A minibinder against a DUF1904 domain-containing protein

An exposed leucine, with two glutamates beside it on the same helix, marked the binding site on the target, a DUF1904 domain-containing protein from Entomoplasmatales. Nearby lay a second leucine and a valine, bordered by asparagines and lysines. All structures and binding changes described here were computed, not measured.

Target sequence: MPIIKFSGVTQQRVEEYAKKIDEIAELIVAKSENIMFIYEGSKIYPIKDGQSSIYISVEWMSRVDKEQLLTNHLVNFFKNDSDKVGVFFTDMNNKWYMNGNKIG

Starting binder sequence: SSLLEEAERAAERARRSGSEADFQAFERAYDRYVSRSFSGSGRDTLLIFLQALQQAKGNVDDQRMLARGAMKLVRRLLQ

Folding the sequences together gives this model.
């Protein structure tokens, strides 16, 4: 169950990206209902020339072969918002619980 | 266009047969169509799906899902 958290972008841009949920699910071979998009509403420093980095954190049951694909998809969308789009992946490592049940 | 129809037929054939030869044929038809018919961000996204298909070689379930998703995205972009 991928969790994709966005920092350094507007809520509007996250909402626009999230509308692509079906194509994202197909790209990473997941179900759309299992993807979360989280807008974090934070500012990132430093700010140089009116621009900050964007930081995107992906927590999932690791799909190493899909990391570069999802990174390319994110960067393709957010490159118009910043020259520096960082994507970081964290393996849930079978520590994910939903409604009290371990689901991976 | 005739390239779009070729890509659609190749996708359907590959999804039905599951054979590597048919997926490779789809990838070639898809690449030809996308390269001639799209530009900018739309083309870049469609080419990410081509990369995904090539990476999925040998995983028929992934290849089927990706072929379906790639053509679904093509149709959405044509709207």
């Amino acid at each position: 169950m991928p969790i994709i958290k966005f920092s350094g972008v507007t809520q509007q841009r996250v909402e626009e990206y999230a509308k692509k949920i079906d194509e994202i699910a197909e790209l990473i071979v997941a179900k759309s209902e299992n993807i979360m998009f989280i807008y974090e509403g934070s500012k990132i420093y430093p700010i140089k020339d009116g621009q900050s980095s964007i930081y995107i954190s992906v927590e999932w049951m690791s799909r190493v072969d899909k990391e570069q694909l999802l990174t390319n998809h994110l960067v393709n969308f957010f490159k118009n918002d910043s020259d520096k789009v960082g994507v970081f992946f964290t393996d849930m490592n079978n520590k994910w619980y939903m409604n009290g049940n371990k689901i991976g | 266009s005739s390239l779009l129809e070729e890509a659609e037929r190749a996708a359907e054939r590959a999804r039905r047969s599951g054979s590597e030869a048919d997926f490779q044929a789809f990838e070639r038809a898809y690449d030809r169509y996308v390269s001639r018919s799209f530009s900018g961000s739309g083309r870049d996204t469609l080419l990410i799906f081509l990369q995904a298909l090539q990476q999925a070689k040998g995983n028929v379930d992934d290849q089927r899902m990706l072929a379906r998703g790639a053509m679904k995205l093509v149709r959405r972009l044509l709207q």

The binder used its third and fourth helices. On the third, Ile48, Phe49 and Ala52 covered the patch around target Leu27 and Leu69. On the fourth, Met65 and Leu66 met target Val29 and Leu27. A script chose the edits, and each mutant was made from and compared with the current lead, initially the starting binder.

Changing leucine 73 to histidine was computed to be strongly unfavorable. This fourth-helix leucine had rested against target Glu23, and the mutant could not be placed reliably. The polar ring may have been a poor partner for the glutamate's hydrocarbon stem.

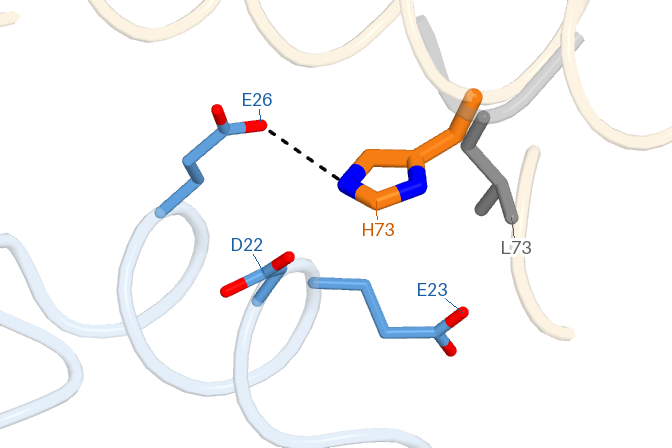
Leucine 73 to histidine, with the old side chain gray, the new one orange, and target Asp22, Glu23 and Glu26 blue. Throughout, dashed lines are the polar contacts of just the one model drawn; only those that persist from model to model count as bonds in the text.

Serine 41 to glutamate, in the third helix, was computed to be favorable and was carried forward. The serine had made a backbone hydrogen bond with target Asn76, whereas the glutamate formed a salt bridge with target Lys20. Reaching a complementary charge probably supplied the gain.

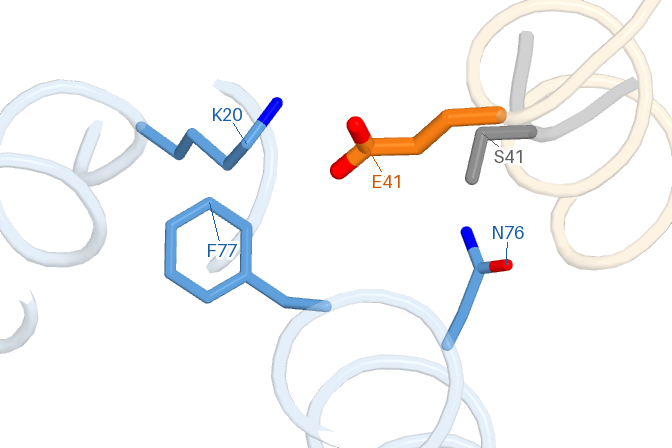
Serine 41 to glutamate, near target Lys20, Asn76 and Phe77.

Pairing phenylalanine 49 to isoleucine with leucine 66 to alanine gave a strongly unfavorable computed result. Both original residues had touched target Leu27, and the phenylalanine had also lain across target Glu23 and Glu26. No dependable complex emerged, perhaps because the smaller side chains left that surface poorly covered.

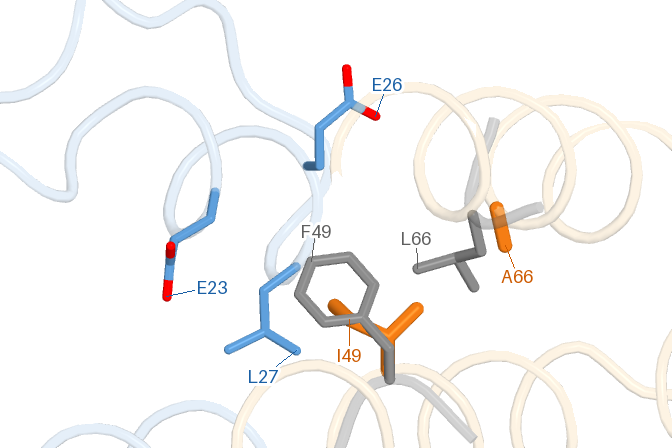
Phenylalanine 49 to isoleucine and leucine 66 to alanine, with target Glu23, Glu26 and Leu27.

A mutant combining aspartate 44 to glutamate, glutamine 55 to aspartate, methionine 65 to tryptophan and glycine 69 to histidine was computed to be very unfavorable. On the target, the aspartate had paired with Lys79, the glutamine had met Leu69 and the Asp65 backbone, the methionine had covered Val29, and the glycine had grazed Glu26. The mutant's placement was uncertain, and crowding by the new rings was one possible cause.

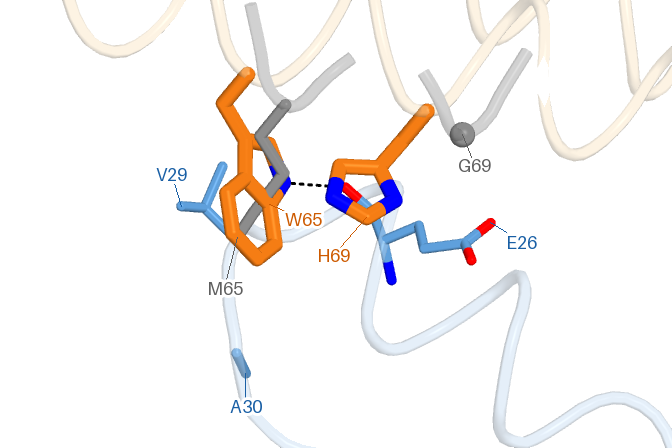
Methionine 65 to tryptophan and glycine 69 to histidine, beside target Glu26, Val29 and Ala30.

Glutamate 41 to asparagine, phenylalanine 49 to valine, glutamine 51 to phenylalanine and leucine 73 to asparagine were together computed to be strongly unfavorable. They removed the charge facing target Lys20 and the amide bonded to target Asn72, and reduced the nonpolar surface available to target Glu23 and Leu27. Without a reliable structure, these losses could not be weighed against one another.

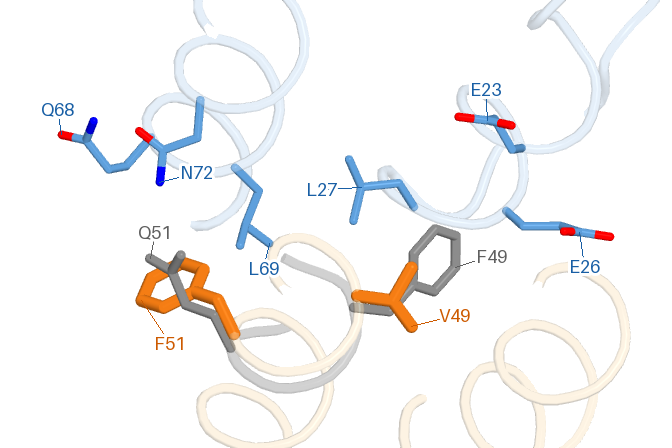
Glutamine 51 to phenylalanine and phenylalanine 49 to valine, overlaid on the earlier pose near target Glu23, Leu27, Leu69 and Asn72.

The computed effect was also highly unfavorable for isoleucine 48 to leucine, phenylalanine 49 to arginine, glutamine 51 to arginine and arginine 76 to glutamate. The binder adopted a different pose, in which its Leu48 only brushed target Glu16, its Arg49 met the like charge of target Arg13, and its Arg51 had no lasting partner. Binder Glu76 reached target Lys79 and Asn80, but this apparently could not replace the original hydrophobic packing.

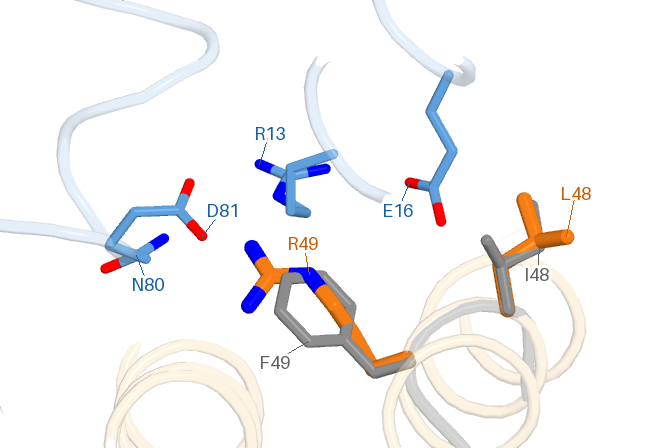
Phenylalanine 49 to arginine and isoleucine 48 to leucine, with the old binder overlaid on the new pose near target Arg13, Glu16, Asn80 and Asp81.

Isoleucine 48 to phenylalanine, glutamine 55 to isoleucine, lysine 72 to glutamate and leucine 73 to methionine were computed to be strongly unfavorable as a set. The isoleucine had nestled among target Leu27, Asn72 and His73, and the lysine had paired with target Glu26. No clear binding arrangement remained. An oversized ring, charge repulsion or loss of the glutamine's hydrogen bond could each have contributed.

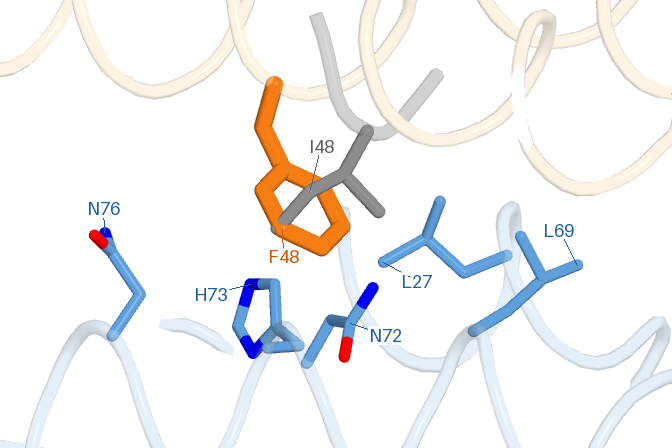
Isoleucine 48 to phenylalanine, among target Leu27, Leu69, Asn72, His73 and Asn76.

With aspartate 44 to glycine, isoleucine 48 to aspartate, leucine 73 to tyrosine and arginine 76 to glutamine, the computed change was very unfavorable. The side chain that paired with target Lys79 was gone, and a carboxylate replaced the hydrocarbon against target Leu27. Burying a charge is costly and glycine tends to weaken helices, so either might explain why the binder found no convincing position.

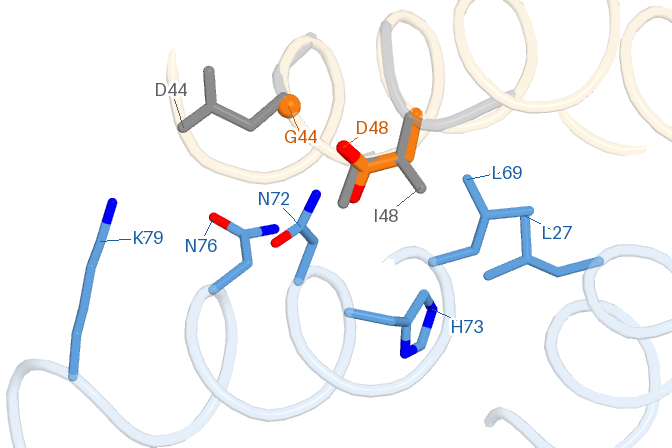
Isoleucine 48 to aspartate and aspartate 44 to glycine, overlaid on the earlier pose near target Leu27, His73, Asn76 and Lys79.

Aspartate 44 to glutamate and aspartate 62 to glutamate were computed to be favorable, and this mutant became the current lead. Binder residue 44 exchanged its salt bridge with target Lys79 for packing against target Asn76. Binder residue 62 still touched target Val29 and paired with target Lys66, close to the like charge of target Asp65. Meanwhile, binder Leu66 lost contact with target Leu27. These contacts did not clearly explain the gain.

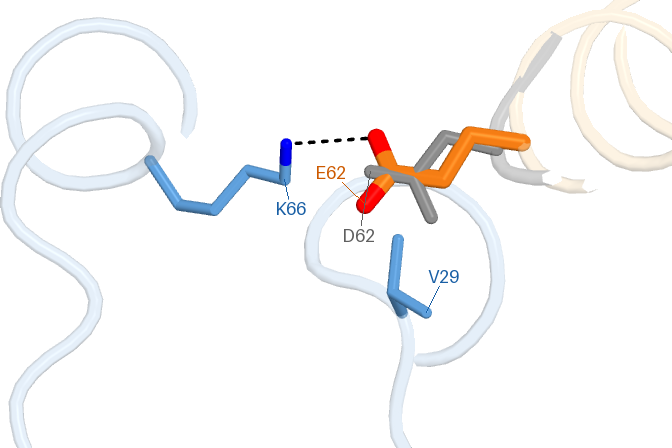
Aspartate 62 to glutamate, beside target Val29 and Lys66.

Lysine 72 to asparagine was computed to be roughly neutral and was not kept. The salt bridge with target Glu26 became a hydrogen bond, while binder Arg76 took up a salt bridge with that glutamate and binder Leu66 returned to target Leu27. The exchanges seemed to balance.

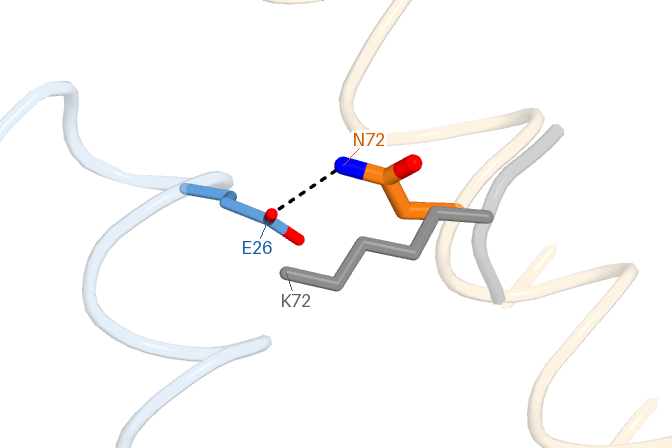
Lysine 72 to asparagine, facing target Glu26.

For glutamine 51 to serine with lysine 72 to histidine, the computed outcome was unfavorable. The glutamine had lain against target Leu69 and hydrogen-bonded to target Asn72, but the serine only skimmed the leucine. The histidine scarcely reached target Glu26. Both replacements appeared too short to maintain the earlier interactions.

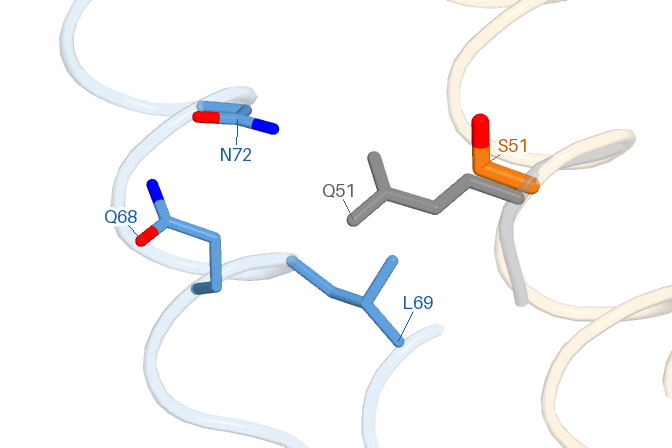
Glutamine 51 to serine, near target Gln68, Leu69 and Asn72.

Tyrosine 30 to phenylalanine, glutamate 44 to asparagine, threonine 45 to serine and lysine 72 to asparagine were computed to be favorable, and all entered the current lead. Binder Asn44 added a hydrogen bond to its packing against target Asn76, and binder Ser45 preserved the threonine's bond to the same residue. Binder Asn72 bonded to target Glu26, while residue 30, in the binder's second helix, remained without a stable target contact. Elsewhere, binder Glu41, Leu66 and Arg76 gained packing against target Phe77, Leu27 and Glu23, respectively. This suggested a closer overall fit, though no single edit could be credited.

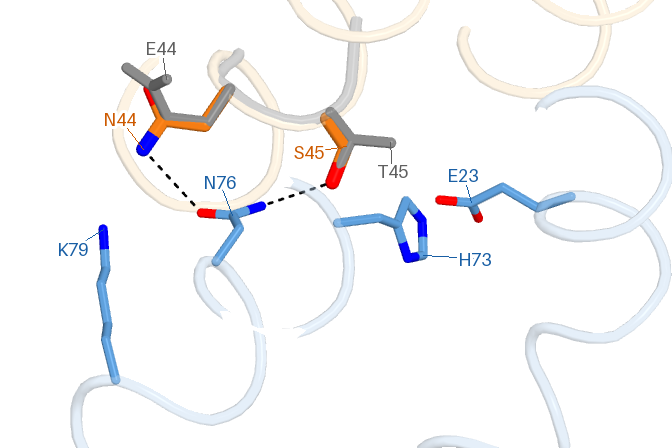
Threonine 45 to serine and glutamate 44 to asparagine, with target Glu23, His73, Asn76 and Lys79.

Combining glutamate 41 to arginine, glutamate 62 to arginine, glycine 69 to proline and asparagine 72 to glutamine was computed to be strongly unfavorable. The glutamates had paired with target Lys20 and Lys66, which arginines would be expected to repel. Proline could also have distorted the fourth helix near target Glu26. The complex was too uncertain to distinguish these explanations.

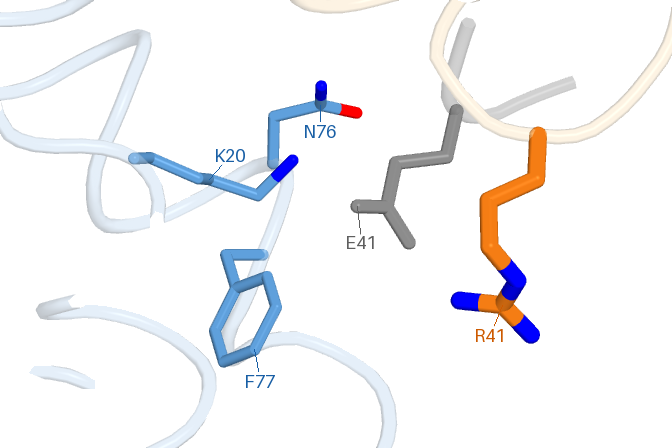
Glutamate 41 to arginine, overlaid on the earlier pose near target Lys20, Asn76 and Phe77.

Glutamine 55 to glutamate with methionine 65 to lysine produced a very unfavorable computed change. The glutamine had hydrogen-bonded to the backbone of target Asp65, and the methionine had leaned on target Val29. Both edits put charges where neutral side chains had served, and the mutant had no well-defined placement.

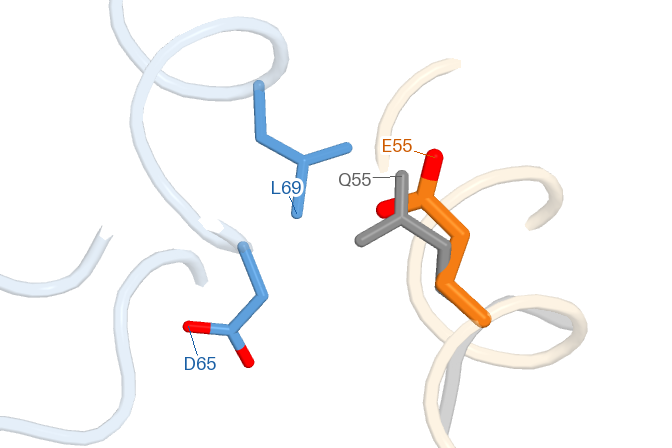
Glutamine 55 to glutamate, overlaid on the earlier pose beside target Asp65 and Leu69.

Arginine 36 to alanine made essentially no computed difference, so the current lead stood. Neither side chain made a lasting target contact from this position in the second helix, consistent with its lying outside the interface.

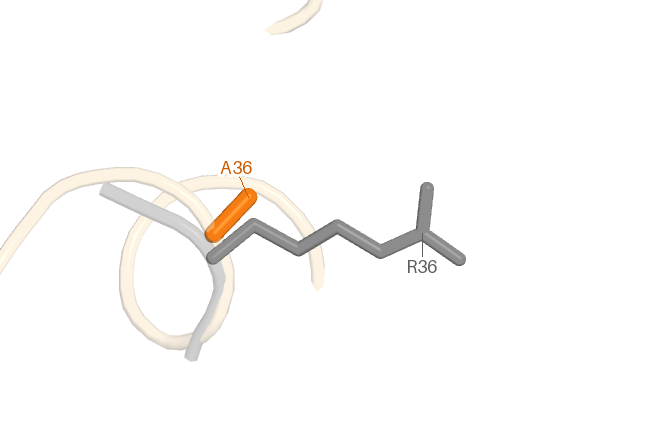
Arginine 36 to alanine, with no target residue near enough to be drawn.

Together, serine 37 to threonine, asparagine 44 to aspartate, serine 45 to aspartate and asparagine 72 to arginine were computed to be unfavorable. Binder Asp44, Asp45 and Arg72 formed salt bridges with target Lys79, Lys20 and Glu26, respectively, while binder Thr37 stayed out of steady contact. However, Asp45, still bonded to target Asn76, sat near the like charge of target Glu23. Binder Leu66 also lost target Leu27, and binder Arg76 lost target Glu23 and Glu26. The new ion pairs apparently did not repay these costs.

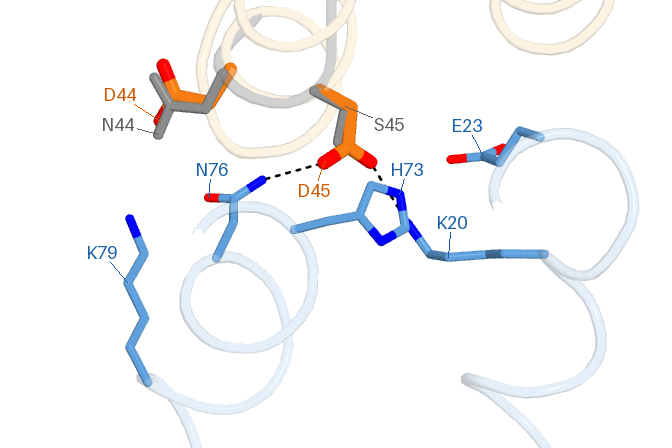
Serine 45 to aspartate and asparagine 44 to aspartate, near target Lys20, Glu23, Asn76 and Lys79.

On its own, methionine 65 to lysine was computed to be strongly unfavorable. The methionine had offered a nonpolar surface to target Val29, and with lysine no trustworthy complex was predicted, plausibly because a charged group resists burial against valine. This edit could therefore account for the earlier result when it accompanied glutamine 55 to glutamate, leaving the effect of that second edit unknown.

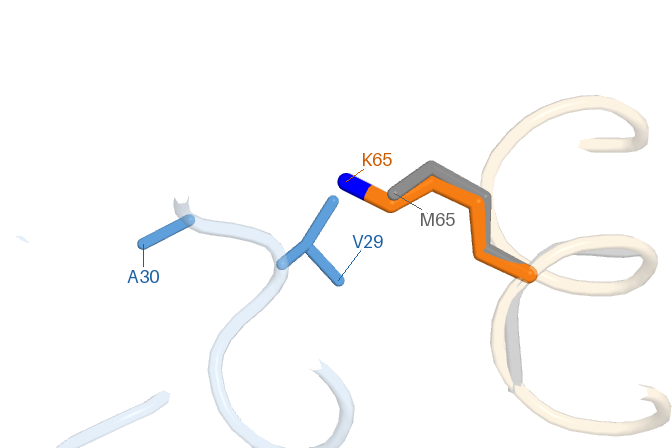
Methionine 65 to lysine, overlaid on the earlier pose beside target Val29 and Ala30.

The best design overall carried tyrosine 30 to phenylalanine, serine 41 to glutamate, aspartate 44 to asparagine, threonine 45 to serine, aspartate 62 to glutamate and lysine 72 to asparagine. It was computed to be far more favorable than the starting binder, and its interface was predicted with confidence.

Final binder sequence: SSLLEEAERAAERARRSGSEADFQAFERAFDRYVSRSFSGEGRNSLLIFLQALQQAKGNVDEQRMLARGAMNLVRRLLQ

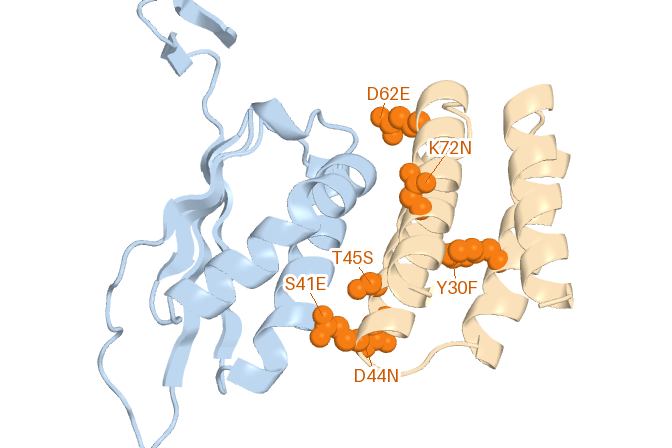
The whole final complex, with the target pale blue, the binder pale orange, and side chains that differ from the start as orange spheres.

The predictions favored a binder that preserved its nonpolar contacts: Ile48, Phe49 and Leu66 around target Leu27, Ala52 against target Leu69, Met65 against target Val29, and Leu73 along target Glu23. Single edits supported this directly only at positions 65 and 73. Around this center, they favored glutamates at binder positions 41 and 62, facing target Lys20 and Lys66, and small neutral hydrogen-bonding residues at 44 and 45, facing target Asn76. Binder Gln51 and Gln55 reached target Asn72 and the backbone of target Asp65, while target Glu26 was served either by binder Lys72 or by binder Asn72 together with Arg76.

The predictions disfavored lysine at binder position 65 and histidine at 73. Less certainly, because the edits came in groups, they argued against shrinking or charging the hydrophobic center, reversing the surrounding charges, placing a bulky residue or proline at binder position 69, and adding salt bridges at the expense of packing.